# Tuning an antibody Fv against a SHOCT-like domain-containing protein

The target is a SHOCT-like domain-containing protein: MKIIEVKDGSPIKGETEPMTEEQLQREYDFYIAESIIRMLQKEGKITEDERQKISALNRQKFSPKLAEIMS

The starting Fv, numbered sequentially along each chain: VH: QVQLVQSGAEVKKPGASVKVSCKASGYTFSLYPINWVRQATGQGLEWMGGMNLAMDEVGYAQKFQGRVTMTTNTAISTAYMELSSLRSEDTAVYYCVRLSFSQGGPTIIPWFDPWGQGTLVTVSS VL: QSVLTQPPSASGTPGQRVTISCSGSSSKIGNFFISWYQQLPGTAPKLLIYSNNKRHSGVPDRFSGSKSGTSASLAIGGLQSEDEADYYCAAIELIGILILVFGGGTRLTVL

All structures and binding outcomes here come from computer prediction, not laboratory measurement.

## Trial 1: VH D56R + E57W, VL E93G + L94I

What happens when CDR-H2 and CDR-L3 change together?

Result: The predicted effect is negative, and the parent sequence stays. The variant cannot be placed reliably. In the parent, VH D56 forms a salt bridge with target K42, so arginine might be repelled, but no mutation is tested alone.

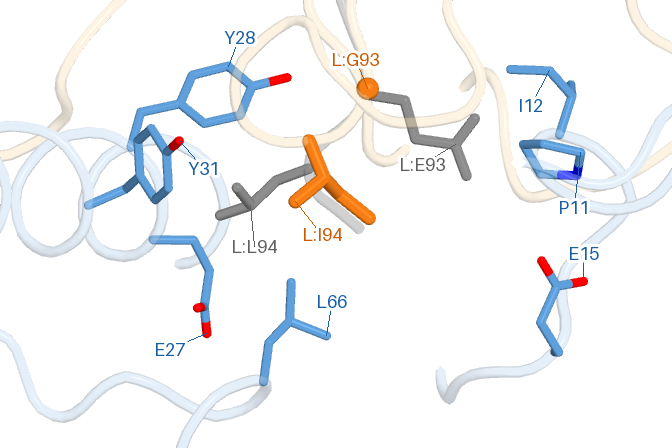
VL L94I + E93G overlaid on the parent's pose near target P11, Y28 and Y31, with old side chains gray, new ones orange and target residues blue. Only one of the repeated predictions is pictured each time, with dashes for its possible hydrogen bonds; the description keeps to bonds found in a majority of the models.

## Trial 2: VH N52Y, VL N31W

How do aromatic rings fare in place of asparagines in CDR-H2 and CDR-L1?

Result: Computed binding holds level, so neither is kept. VH Y52 trades hydrogen bonds to target Y31 and S35 for packing against Y31, while VL W31 rests on target P18 and M19. The salt bridge to target K42 disappears, so gains and losses may cancel.

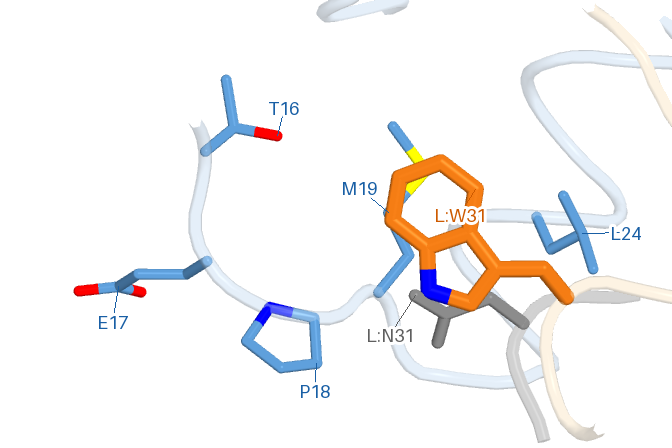
VL N31W beside target P18, M19 and L24.

## Trial 3: VH Q103L + T107H

What do leucine and histidine bring to CDR-H3?

Result: The pair is predicted to improve binding and enters the parent sequence. VH H107 keeps threonine's contact with target Q25 and adds a hydrogen bond to D29, whose carboxylate suits a donor. VH 103 only grazes target I36 either way, making histidine the likelier, though unproven, contributor.

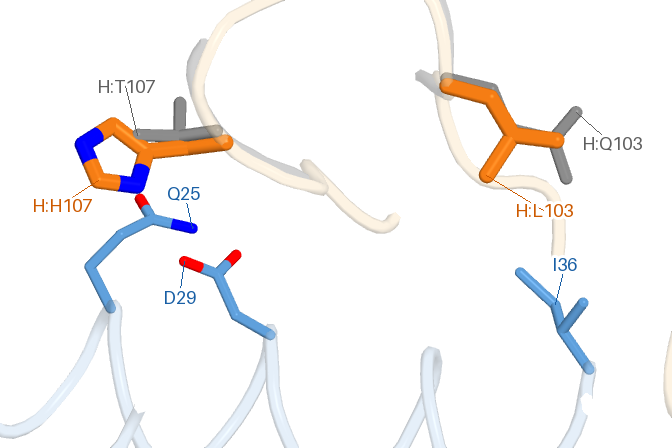
VH T107H + Q103L with target Q25, D29 and I36.

## Trial 4: VH A54V

What does a branched side chain do at this CDR-H2 position?

Result: Computed binding goes down, and alanine stays. VH A54 sits against S35 and M39 on a target helix, whereas the valine variant has no dependable placement. The space is probably too tight for branching.

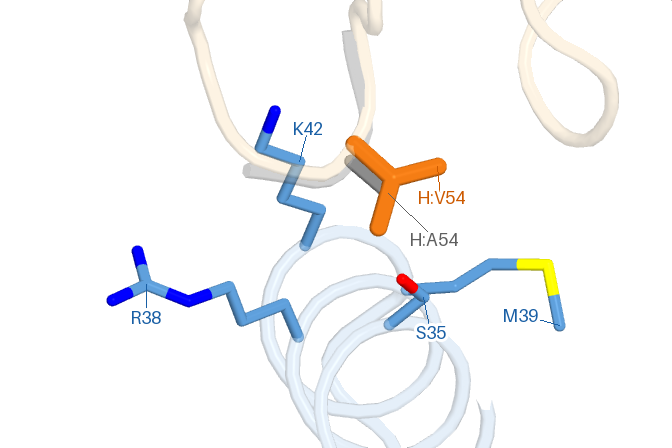
VH A54V near target S35, M39 and K42.

## Trial 5: VH N52D

Does exchanging an amide for an acid matter in CDR-H2?

Result: The predicted effect is neutral, and the parent sequence stands. Aspartate still hydrogen-bonds to target Y31 but no longer to S35. As trial 2 also suggests, the S35 bond seems dispensable.

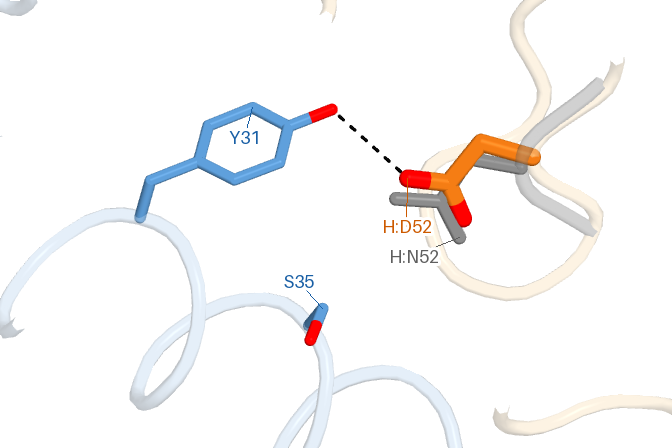
VH N52D with target Y31 and S35.

## Trial 6: VH D56I + E57D + F101W, VL L94I

How does the Fv respond to changes across CDR-H2, CDR-H3 and CDR-L3?

Result: This set is predicted to impair binding severely and is dropped. No trustworthy complex emerges. Like trial 1, it alters VH D56, VH E57 beside target I4, and VL L94 among target E27, Y28, Y31 and L66, leaving the cause unresolved.

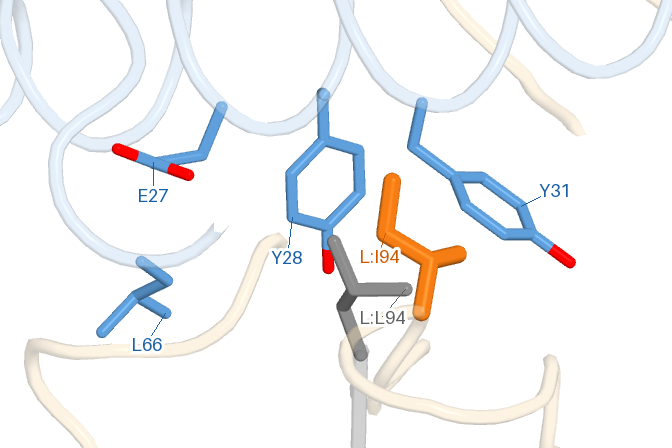
VL L94I with target E27, Y28, Y31 and L66.

## Trial 7: VH I108F

What changes when a ring replaces isoleucine in CDR-H3?

Result: Computed binding goes up, and VH F108 joins the parent sequence. Its backbone still hydrogen-bonds to target Q25 and D29, while its packing extends beyond D29 and I32 to A33 and I36. The larger ring likely covers more of this greasy helix face.

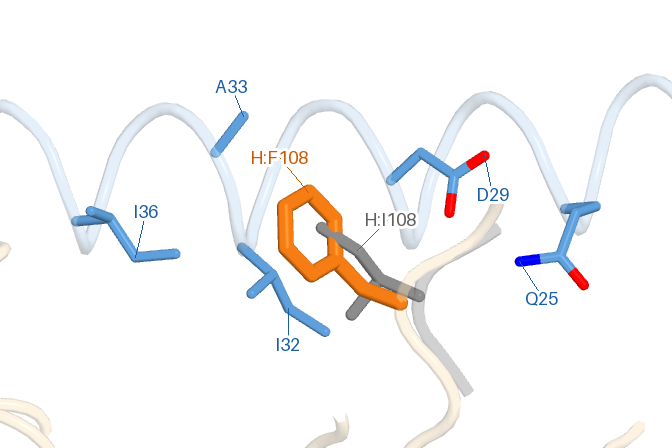
VH I108F against target D29, I32, A33 and I36.

## Trial 8: VH E57Y, VL F32R + F33R + L94T

What follows from a CDR-H2 tyrosine and more polar VL loops?

Result: Predicted binding is essentially unchanged, and nothing is retained. VH Y57 preserves the hydrogen bond to target Y31 and adds packing with K2 and Y31. VL R33 forms a salt bridge with target E21, while VL R32 stays marginal. VL T94 gives up leucine's packing, possibly offsetting the gains.

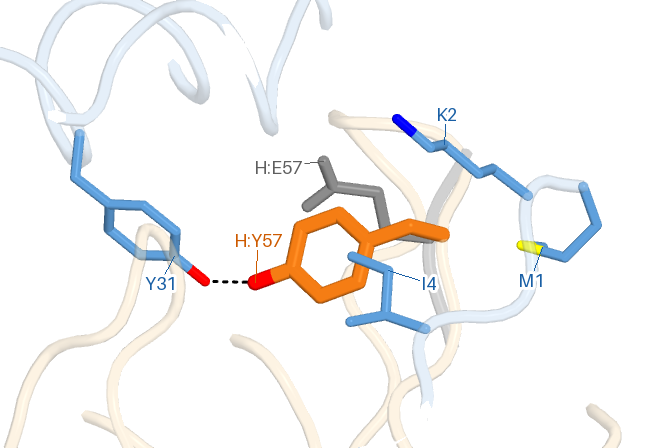
VH E57Y near target K2, I4 and Y31.

## Trial 9: VH V58W, VL I95N

How do a bulkier CDR-H2 residue and a polar CDR-L3 residue combine?

Result: The predicted effect is negative, so both are discarded. VH W58 maintains backbone pairing with target K2 and I4 but loses valine's contact with I3, and nearby VH M51 loses target M1. VL 95 makes little contact before or after. Tryptophan may fit poorly along this strand, though it is not tested separately.

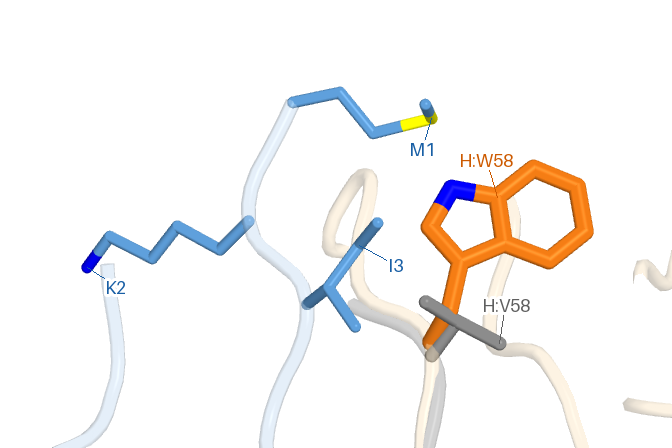
VH V58W beside target M1, K2 and I3.

## Trial 10: VH L31F

Does a ring in CDR-H1 behave differently from leucine?

Result: Computed binding hardly moves, and leucine remains. Both residues lie against target I36 and M39, suggesting that either hydrophobic shape serves.

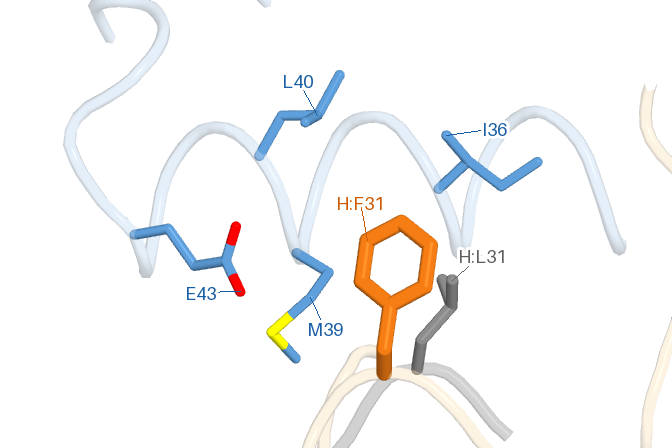
VH L31F with target I36 and M39.

## Trial 11: VH M55L, VL E93M + I95R + L98F

What comes of reworking CDR-L3 alongside a CDR-H2 swap?

Result: The predicted effect is positive, and all four enter the parent sequence. Where isoleucine only brushed the target, VL R95 hydrogen-bonds to the backbone of G9 and S10 and leans on I12. Arginine's reach and donor groups suit such a loop. VL M93 gains target G9, VL F98 keeps Y28, Y31 and I32, and VH L55 keeps Y31, S35 and R38 while releasing E34. The credit belongs to the set.

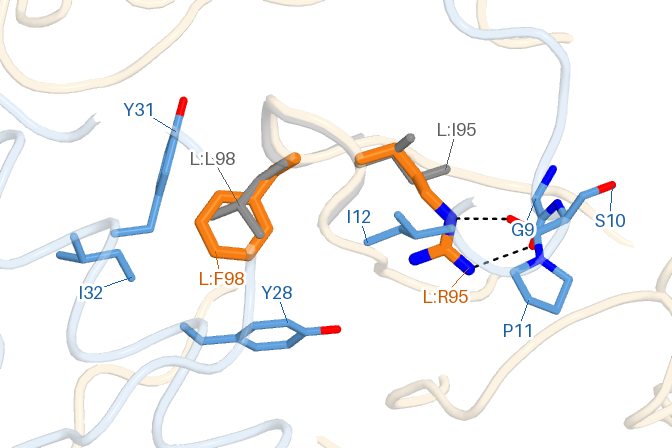
VL I95R + L98F with target G9, S10, I12, Y28, Y31 and I32.

## Trial 12: VH T28N + F101W

What do a CDR-H1 amide and a larger CDR-H3 ring contribute?

Result: The predicted effect is negligible, and neither is adopted. VH N28 gains a hydrogen bond to target E43, perhaps too exposed to matter. VH W101 retains target I32 and exchanges I36 for S35.

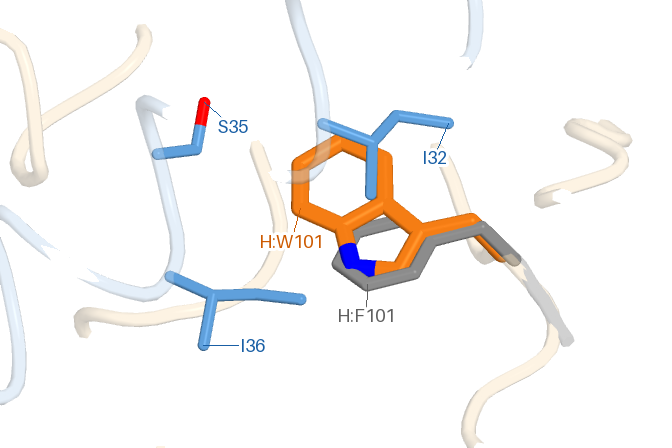
VH F101W near target I32, S35 and I36.

## Trial 13: VL N31L + N52Y

How do leucine in CDR-L1 and tyrosine in CDR-L2 compare with asparagines?

Result: They are predicted to impair binding, so the parent sequence holds. VL N31 hydrogen-bonds to the backbone of target M19, and VL N52 to E21. Neither replacement makes lasting contact, which plausibly explains the decline.

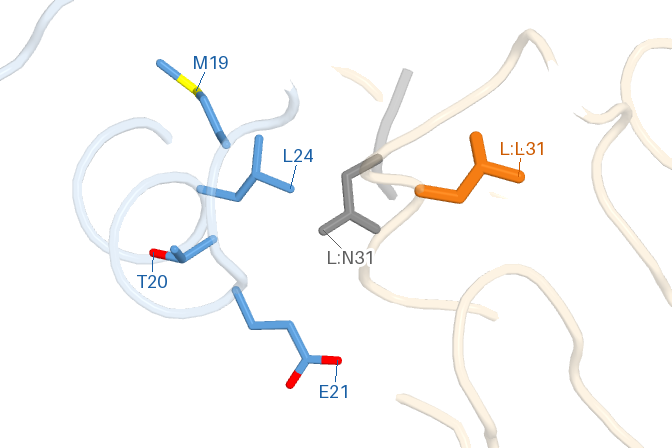
VL N31L near target M19, E21 and L24.

## Trial 14: VH A54G + H107T, VL N31R + R95S

What happens when three side chains shrink and one grows?

Result: Computed binding goes down sharply, and the set is rejected. VH G54 loosens alanine's hold on target S35, M39 and K42, and VH T107 lacks the hydrogen bond to D29. VL S95 bonds to the target K7 backbone instead of engaging G9, S10 and I12. These losses together probably outweigh VL R31's added packing with target M19 and L24.

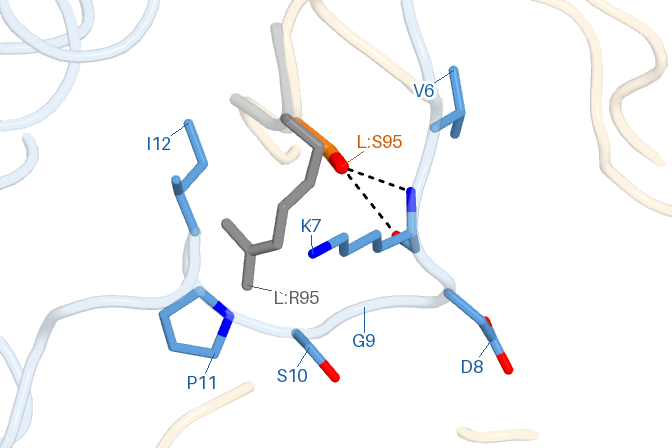
VL R95S beside target K7, G9, S10 and I12.

## Trial 15: VH E57Q + F101W

What is the effect of removing a CDR-H2 charge while enlarging a CDR-H3 ring?

Result: Predicted binding stays about the same, as does the parent sequence. VH Q57 reproduces glutamate's contact with target I4 and hydrogen bond to Y31, so the charge appears optional. VH W101 again exchanges target I36 for S35.

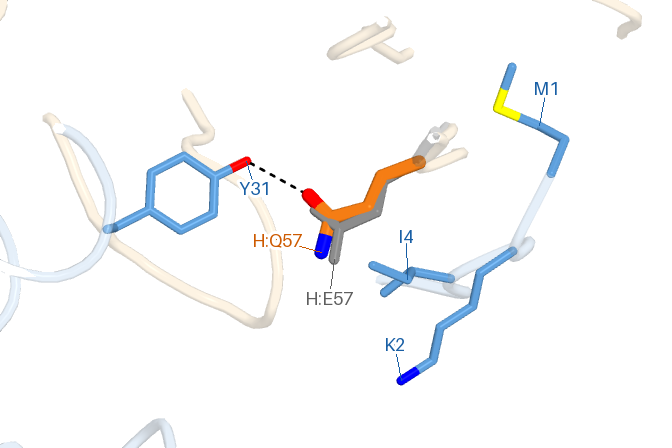
VH E57Q with target I4 and Y31.

## Trial 16: VH L53Y + L55E, VL G30M + I97K

How does this mix of bulk and charge fare in CDR-H2, CDR-L1 and CDR-L3?

Result: The predicted effect is strongly negative, and none is carried forward. VH E55 abandons leucine's site on target Y31, S35 and R38. VH Y53 moves onto Y31 and S35, losing its backbone bond to K42. The VL replacements make only glancing contact, so a rearranged CDR-H2 is a plausible cause.

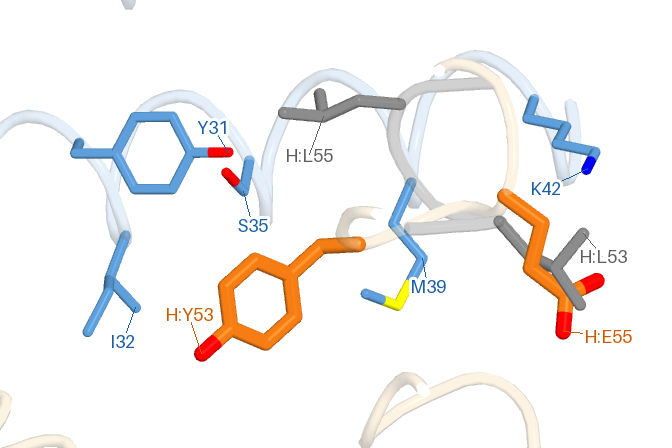
VH L55E + L53Y near target Y31, S35 and K42, with the old binder overlaid on the new pose.

## What this target wants from a binder

The best design comes from trial 11 and carries VH M55L + Q103L + T107H + I108F and VL E93M + I95R + L98F. Its predicted binding is far better than the start's, with moderate confidence in the modelled interface.

Its sequence is: VH: QVQLVQSGAEVKKPGASVKVSCKASGYTFSLYPINWVRQATGQGLEWMGGMNLALDEVGYAQKFQGRVTMTTNTAISTAYMELSSLRSEDTAVYYCVRLSFSLGGPHFIPWFDPWGQGTLVTVSS VL: QSVLTQPPSASGTPGQRVTISCSGSSSKIGNFFISWYQQLPGTAPKLLIYSNNKRHSGVPDRFSGSKSGTSASLAIGGLQSEDEADYYCAAIMLRGIFILVFGGGTRLTVL

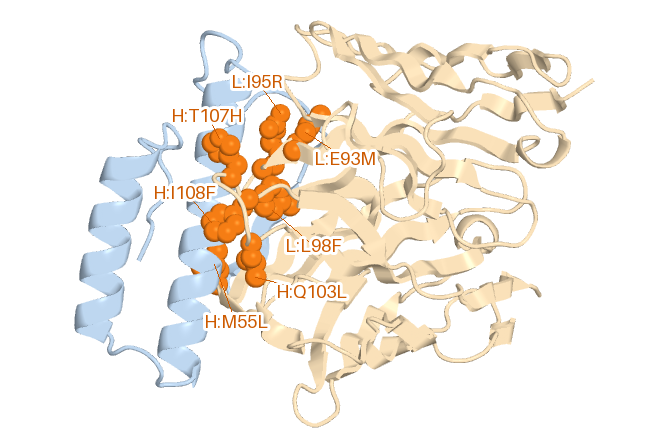
The final complex, with the target pale blue, the binder pale orange and side chains that differ from the start as orange spheres.

The predictions favor hydrophobic coverage of the target helix spanning Y28 to M39. VH F108 has the clearest support, alongside VH L31, L55 and F101 and VL L94 and F98. VH 54 appears to need something small, preferably alanine.

Around this core, they favor hydrogen-bonding side chains: VH H107 for target D29, VL R95 for the G9 and S10 backbone, and VL N31 and N52 for M19 and E21. VH D56, V58, Y60 and Q62 pair through their backbones with the target's N-terminal strand and are best preserved. VH 52 and 57 tolerate several residues able to hydrogen-bond.

The predictions argue against valine at VH 54. More tentatively, since these changes came in groups, they discourage tryptophan at VH 58, an acid at VH 55, replacing VH D56 and removing both VL asparagines.